Engineer: The target is a DUF1653 domain-containing protein.

Target sequence: MSQGVAPLPLLLYNKWEVHGVDLRKYISPGDKYVHYNNNMQYVVLGISKNATNGFEDDEDDVAYMDVLTGQLYHRKISEFLSDAEKEMQKVKRFIPSGYANVHFLGKKGEVVVEQLFIRG

Starting minibinder sequence: QEAKYRIVMALADSPDPEENVDELALFVLSLATGDVESLTSPKSKEALKEFAKFSPEEQEKVIDQLWQMVRNARRELRNQ

Folding the sequences together gives this model.
Amino acid sequence: MSQGVAPLPLLLYNKWEVHGVDLRKYISPGDKYVHYNNNMQYVVLGISKNATNGFEDDEDDVAYMDVLTGQLYHRKISEFLSDAEKEMQKVKRFIPSGYANVHFLGKKGEVVVEQLFIRG
Amino acid sequence: QEAKYRIVMALADSPDPEENVDELALFVLSLATGDVESLTSPKSKEALKEFAKFSPEEQEKVIDQLWQMVRNARRELRNQ
């Protein structure tokens, strides 16, 4: 933890570091989200680490997939979980919308995402 | 300790249990990031009032416990 407890004025730190919380624990395969602006659904596949030489110390990413198209994306965990602004109001960038089973077979097989739900 | 139950009950205002779990997830993620400005609904404000009853030290543990409740609830719903 980079910063333990700070006085209130020092809470002008970067929000992602203010509480010393390891955000990786909130990223789980199968969690589903709706993006705040485009309203598309995404399923989390897991956490991916940066393995590019020279960038291994970068923050881990959320690996996620557009449930309609199968397109894969990644985004820093802190950004994935951050607020965005829409019509001058703070909203979550990704809004929880259910859970799907994500299966990885131990051989060449299929990844199955069993249930995709949209919540309003 | 009963304040955790009151947080869950304040957010559980839908007959659809999956919606109630999603609202709890949103609440917990907002607390974990410190980005609580998006929690504007009356039920979210009531849940924040209950959360505020914990000391700052207890609040971190409560966030973890509430998240575990989300994980457990999703597992139970999946098995139904």

All structures and binding outcomes here come from computational predictions, not measurements.

What does p.Ile63Trp do to the binder?

Analyst: Ile63, in helix 4, only grazes target Tyr26. With tryptophan there, the model finds binding less likely. The ring meets target Val18 and hydrogen-bonds to target Tyr26, while the binder shifts and its Arg71 bonds to target Ser28. The bulk may force a poorer overall fit, and the starting design remains the parent.

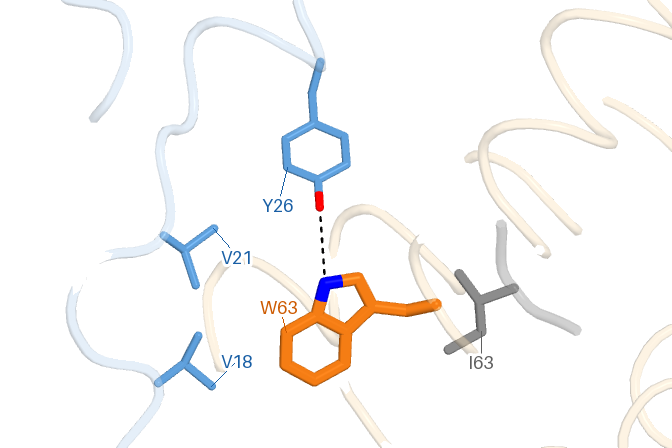
The p.Ile63Trp site, with the old side chain in gray, the new one in orange, and target Val18, Val21 and Tyr26 in blue. Only one of the repeated predictions is pictured each time, with dashes for its possible hydrogen bonds; the text follows the consensus of the predictions, so the two can differ.

Engineer: What about p.Glu18Asp+p.Glu19Asp, in helix 2?

Analyst: Glu18 rests against target Gly98, and Glu19 has no stable partner. The variant is about as likely to bind as the parent, by the model, and is not kept. Neither shorter side chain holds onto the target. The binder moves, and its Leu77 and Arg78 backbones bond to target Tyr99 in place of the earlier Arg78 hydrogen bond, perhaps compensating.

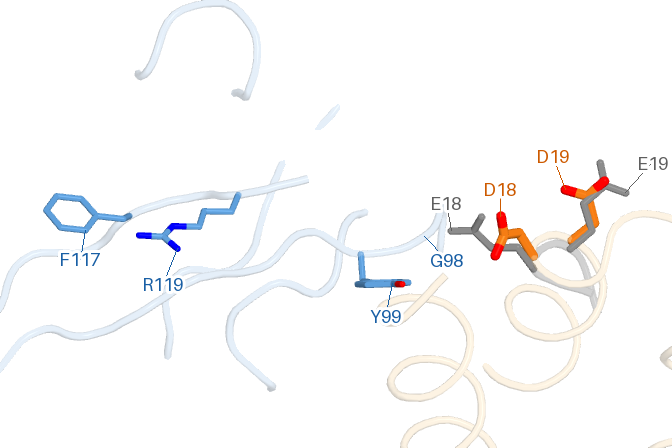
The p.Glu18Asp+p.Glu19Asp substitutions with target Gly98, Tyr99, Phe117 and Arg119.

Engineer: And p.Asp22Gln, further along that helix?

Analyst: Asp22 lies against target Pro96 and Ser97 and hydrogen-bonds to the Gly98 backbone. Binding is predicted to be less likely. Gln22 keeps the packing but loses that bond, and binder Arg78 leaves target Asn101 as the pose changes. New contacts elsewhere, with target Lys92 and Pro9, apparently fail to compensate.

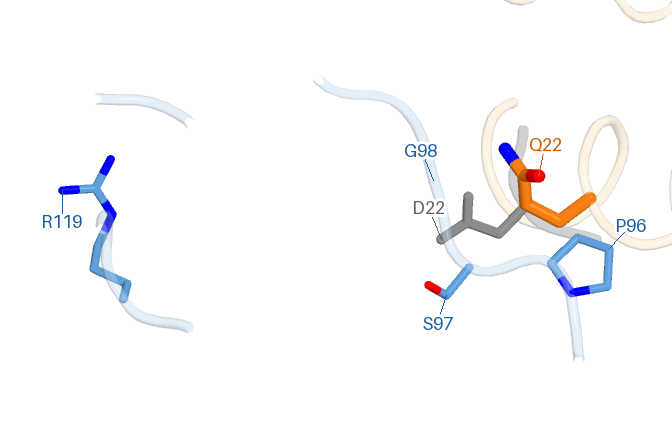
The p.Asp22Gln substitution with target Pro96, Ser97 and Gly98.

Engineer: How does p.Asp22His compare?

Analyst: It replaces the same aspartate beside target Pro96 to Gly98, and it too is less likely to bind than the parent, by the model. His22 bonds to the target's Ser97 backbone instead. Both replacements lose the Gly98 bond and the Asn101 contact, suggesting that the short carboxylate seats the binder particularly well. Asp22 stays.

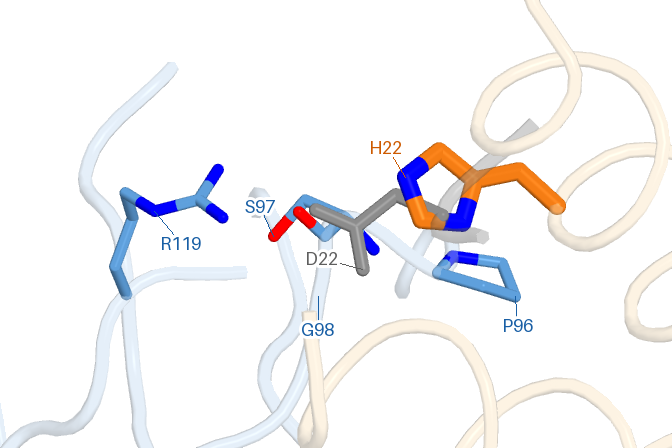
Target Pro96, Ser97 and Gly98 around p.Asp22His.

Engineer: What happens with p.Leu29Phe?

Analyst: Leu29, in helix 2, nestles against target Tyr26 and Leu81. The model makes this variant far less likely to bind. Phenylalanine keeps both partners and adds target Tyr33 and Pro96, and nearby binder residues gain contacts too. The contacts don't explain the drop, though the rigid ring may crowd a site suited to leucine.

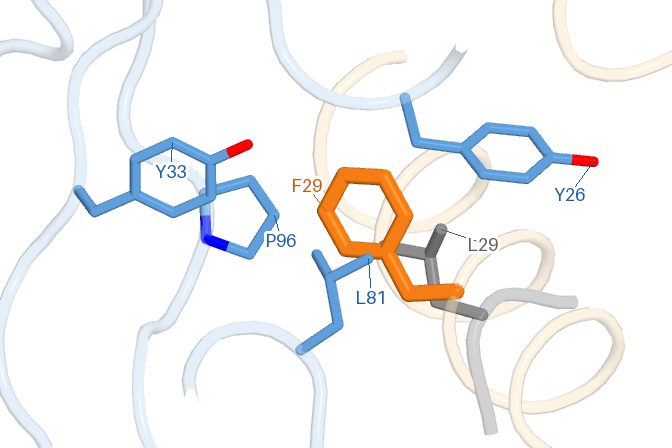
The p.Leu29Phe substitution among target Tyr26, Tyr33, Leu81 and Pro96.

Engineer: What about p.Leu26Tyr+p.Asp35Ser?

Analyst: Leu26, in helix 2, touches target Lys92 and Pro96. Asp35, in the following loop, sits against the similarly charged target Asp83. This variant is more likely to bind, by the model, and becomes the parent. In a shifted pose, binder Tyr26 keeps leucine's partners, adds target Ile95 and hydrogen-bonds to the Lys92 backbone. Ser35 only brushes Asp83 and Lys92. The new bond and relief of charge repulsion could both help, but their contributions can't be separated.

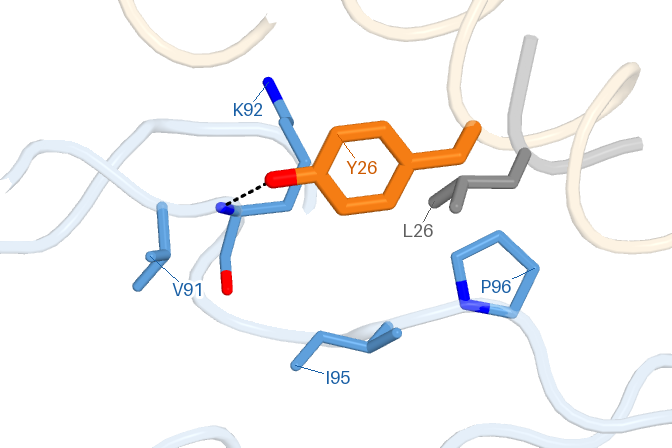
The p.Leu26Tyr substitution with target Val91, Lys92, Ile95 and Pro96.

Engineer: On that parent, what does p.Gly34Ser+p.Arg71Phe do?

Analyst: Loop residue Gly34 has no lasting contact, while Arg71, in helix 4, forms a salt bridge with target Asp31. The predicted likelihood of binding hardly changes, so the parent stays. The binder repositions, with Ser34 skimming target Val18 and Phe71 against target Ser28. That salt bridge seems replaceable, at least in this combination.

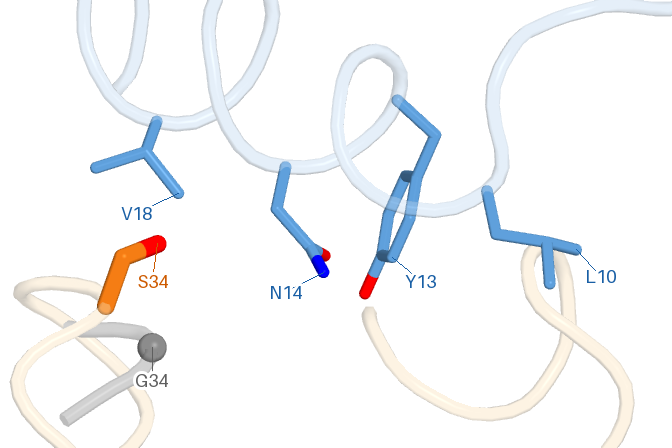
The p.Gly34Ser substitution with target Leu10, Tyr13, Asn14 and Val18.

Engineer: And p.Glu18His+p.Ser38Gln?

Analyst: In this parent, Glu18 just reaches target Ile118, and loop residue Ser38 touches target Val91. The model finds binding about equally likely, and neither substitution is kept. His18 grazes target Arg119, while Gln38 meets target Val91 and Lys92 and bonds to Asp83. The altered pose also gives binder Ser35 a hydrogen bond to Asp83 and binder Glu37 a salt bridge to target Lys90. Such polar contacts may only repay the cost of displacing water.

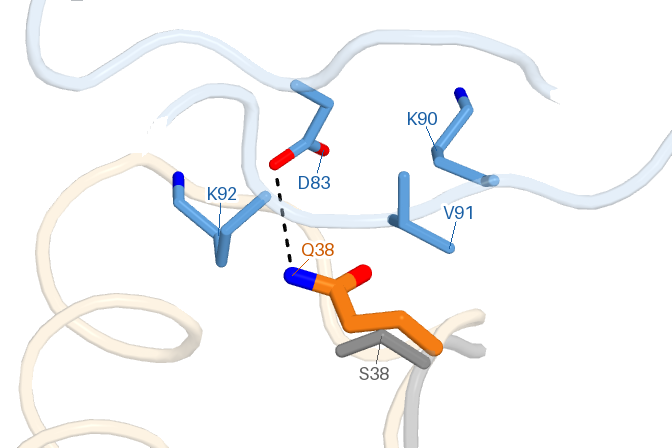
Target Asp83, Lys90, Val91 and Lys92 around p.Ser38Gln.

Engineer: What does p.Val36Ile change?

Analyst: Val36, in the loop, has only a glancing contact with target Val5. Binding is no more or less likely, by the model. Ile36 finds no consistent partner, so its extra carbon probably has little to do. Valine stays.

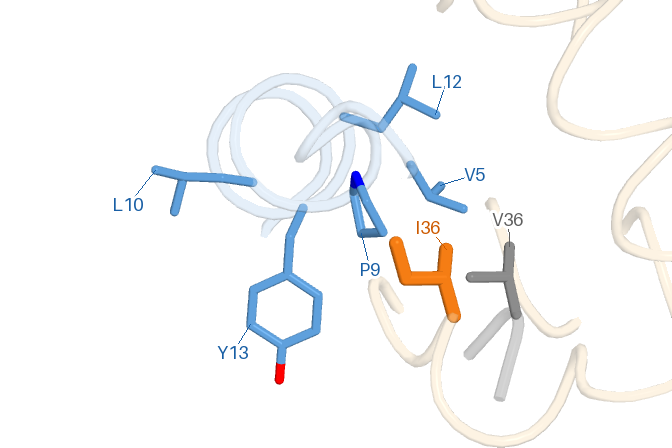
The p.Val36Ile substitution with target Val5, Pro9, Leu12 and Tyr13.

Engineer: How does p.Tyr26Arg+p.Phe54His fare?

Analyst: Binder Tyr26 bonds to the target's Lys92 backbone and lies against Lys92, Ile95 and Pro96. Loop residue Phe54 has no regular target contact. The prediction is that this variant is less likely to bind. Arg26 loses the backbone bond and Ile95, and His54 remains unengaged. The binder also moves, breaking the bond from its Asp64 to the target's own Tyr26. The losses at binder position 26 are a plausible cause, though His54 could contribute.

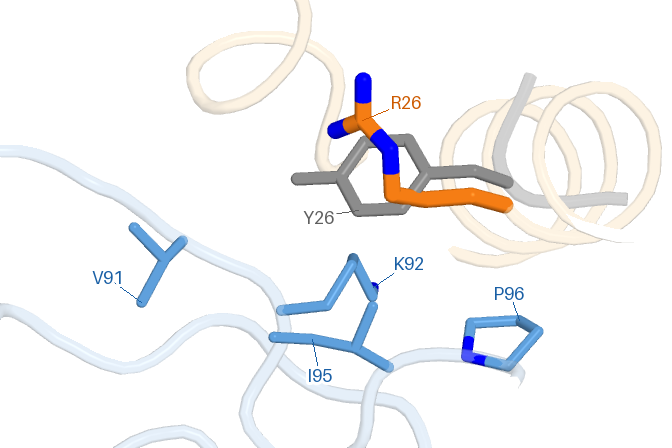
The p.Tyr26Arg substitution with target Val91, Lys92, Ile95 and Pro96.

Engineer: What about p.Gly34Ile?

Analyst: Gly34 has no side chain and no settled partner. By the model, the variant is roughly as likely to bind as the parent, which stays. Ile34 reaches target Tyr13 and, in an altered pose, binder Phe51 meets target Leu12 while binder Ser35 bonds to target Asp83. Extra packing on this early stretch of the target appears to add little.

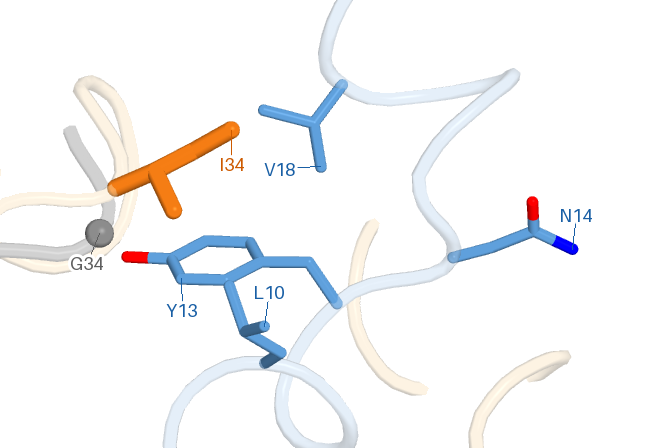
Target Leu10, Tyr13, Asn14 and Val18 around p.Gly34Ile.

Engineer: And p.Glu37Gln+p.Ser38Phe?

Analyst: In the loop, Glu37 leans on target Lys90 and Ser38 on target Val91. Binding becomes less likely, according to the model. Gln37 disengages, and Phe38 trades Val91 for target Asp83 and Lys90 as the binder shifts, although its Ser35 gains the Asp83 bond. Removing a negative charge near lysine might hurt, as might placing a large ring among charged residues.

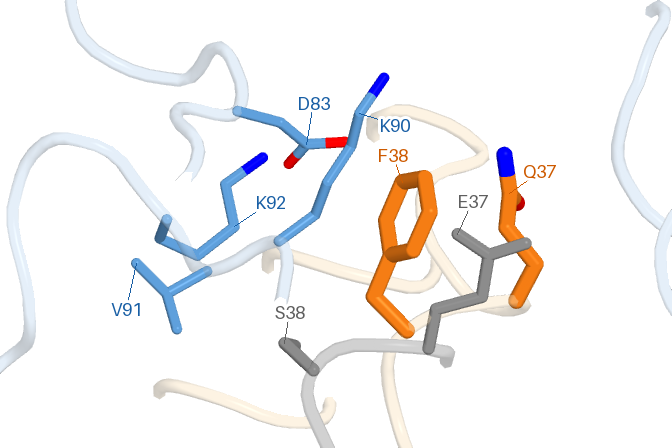
The p.Glu37Gln+p.Ser38Phe substitutions with target Asp83, Lys90, Val91 and Lys92.

Engineer: What does p.Gly34Ala do?

Analyst: Replacing the same unengaged glycine leaves the modelled likelihood of binding essentially unchanged. Ala34 brushes target Val18, and a change of pose brings binder Glu60 against target Val21. Position 34 looks tolerant, since no variant with serine, isoleucine or alanine there makes a clear difference. Glycine stays.

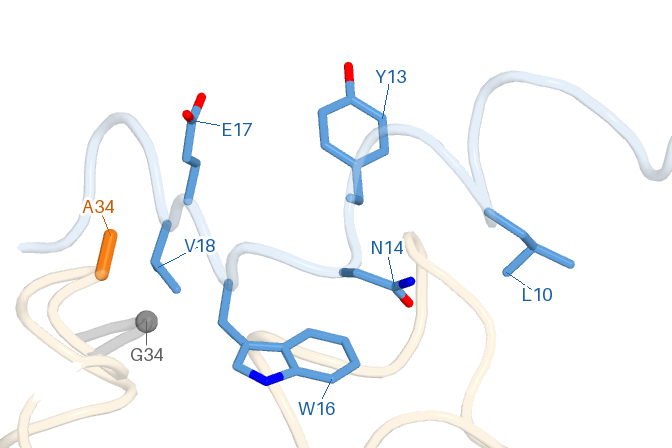
The p.Gly34Ala substitution with target Tyr13, Asn14, Glu17 and Val18.

Engineer: What about p.Tyr26Arg alone?

Analyst: This removes the tyrosine that engages target Lys92, Ile95 and Pro96, with binder Phe54 intact. The model again finds the variant less likely to bind. Arginine touches Lys92 and Pro96 but lacks the backbone bond and Ile95 contact, while binder Ser38 picks up target Lys90. So this substitution is harmful by itself, probably through those losses and perhaps through its positive charge beside Lys92.

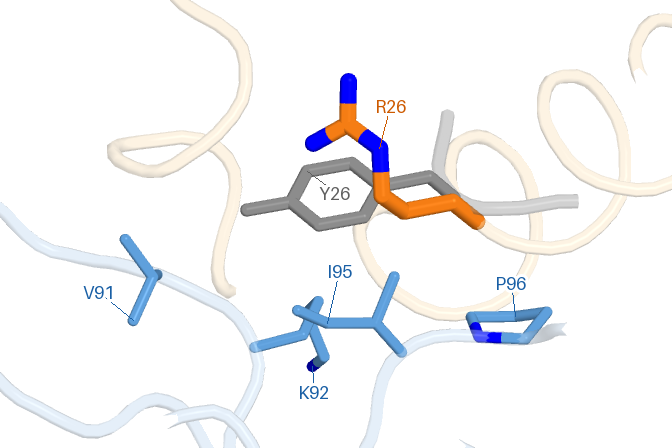
Target Val91, Lys92, Ile95 and Pro96 around p.Tyr26Arg.

Engineer: How does p.Ser38Thr fare?

Analyst: The parent's Ser38 rests only on target Val91. With threonine, the design is more likely to bind, by the model, and becomes the new parent. Thr38 contacts target Asp83, Lys90, Val91 and Lys92, and binder Ser35 bonds to Asp83. That bond also appears in variants that bring no gain, so the likelier explanation is that a small, branched side chain fits here better than long glutamine or bulky phenylalanine.

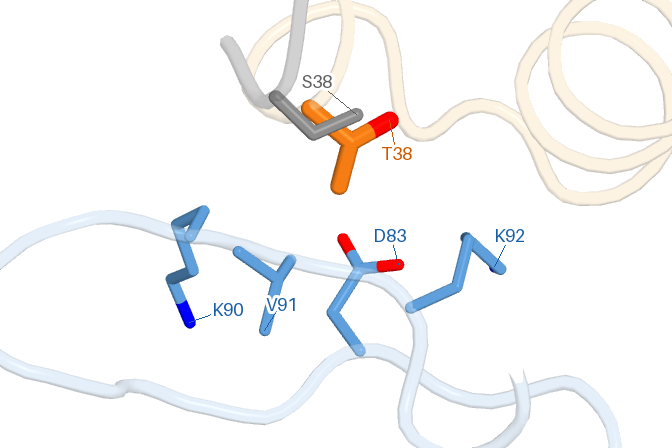
The p.Ser38Thr substitution with target Asp83, Lys90, Val91 and Lys92.

Engineer: And p.Val36Ile on this parent?

Analyst: Val36 now has no persistent target contact. Binding is predicted to be about as likely as before, so the substitution is dropped. Ile36 meets target Pro9 and binder Ala52 meets target Leu8, but binder Thr38 loses target Asp83. These changes may cancel out.

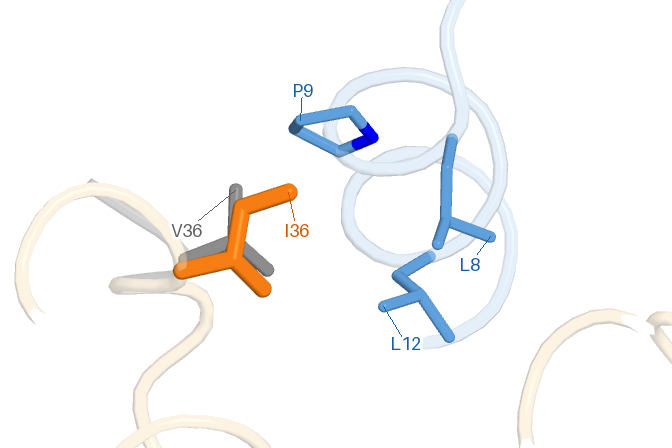
The p.Val36Ile substitution with target Leu8, Pro9 and Leu12.

Engineer: Which design is best overall?

Analyst: It carries p.Leu26Tyr+p.Asp35Ser+p.Ser38Thr. The model finds it more likely to bind than the starting design and predicts its interface with confidence.

Final sequence: QEAKYRIVMALADSPDPEENVDELAYFVLSLATGSVETLTSPKSKEALKEFAKFSPEEQEKVIDQLWQMVRNARRELRNQ

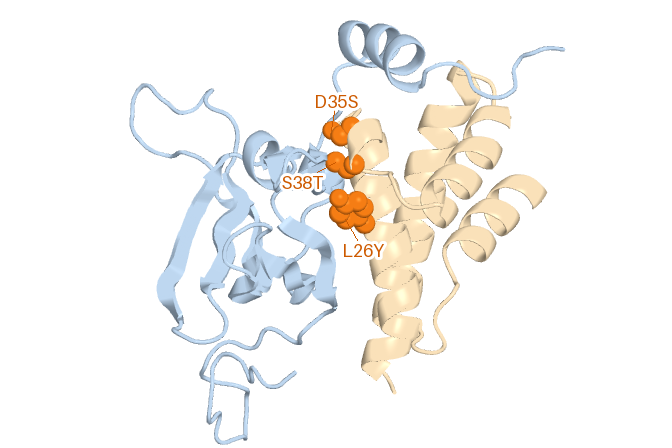
The whole final complex, with the target in pale blue, the binder in pale orange and the side chains that differ from the start as orange spheres.

Engineer: What does this target want from a binder?

Analyst: In binder helix 2, the predictions favor side chains that bond to the target's backbone: aspartate at 22 for Gly98, and tyrosine at 26 for Lys92, with its ring against Ile95 and Pro96. Binder Leu29 and Ala32 supply compact packing against target Tyr26, and binder Thr33 bonds to Lys92. In the loop, they favor small, neutral hydroxyl residues, Ser35 and Thr38, facing target Asp83 and Lys90 to Lys92.

Helix 4 carries the rest. Its Asp64 and Trp67 engage target Lys25, its Arg71 and Arg74 pair with target Asp31, and its Arg78 lies against target Tyr99 and Asn101. Of these, only Arg71 is varied, and it seems replaceable.

The predictions disfavor phenylalanine at binder position 29 most strongly, and also tryptophan at 63, glutamine or histidine at 22, arginine at 26, and Gln37 combined with Phe38. Positions 18, 19, 34 and 36 tolerate the substitutions tried. Added contacts alone are a poor guide to predicted binding, which seems to depend more on each side chain fitting its site.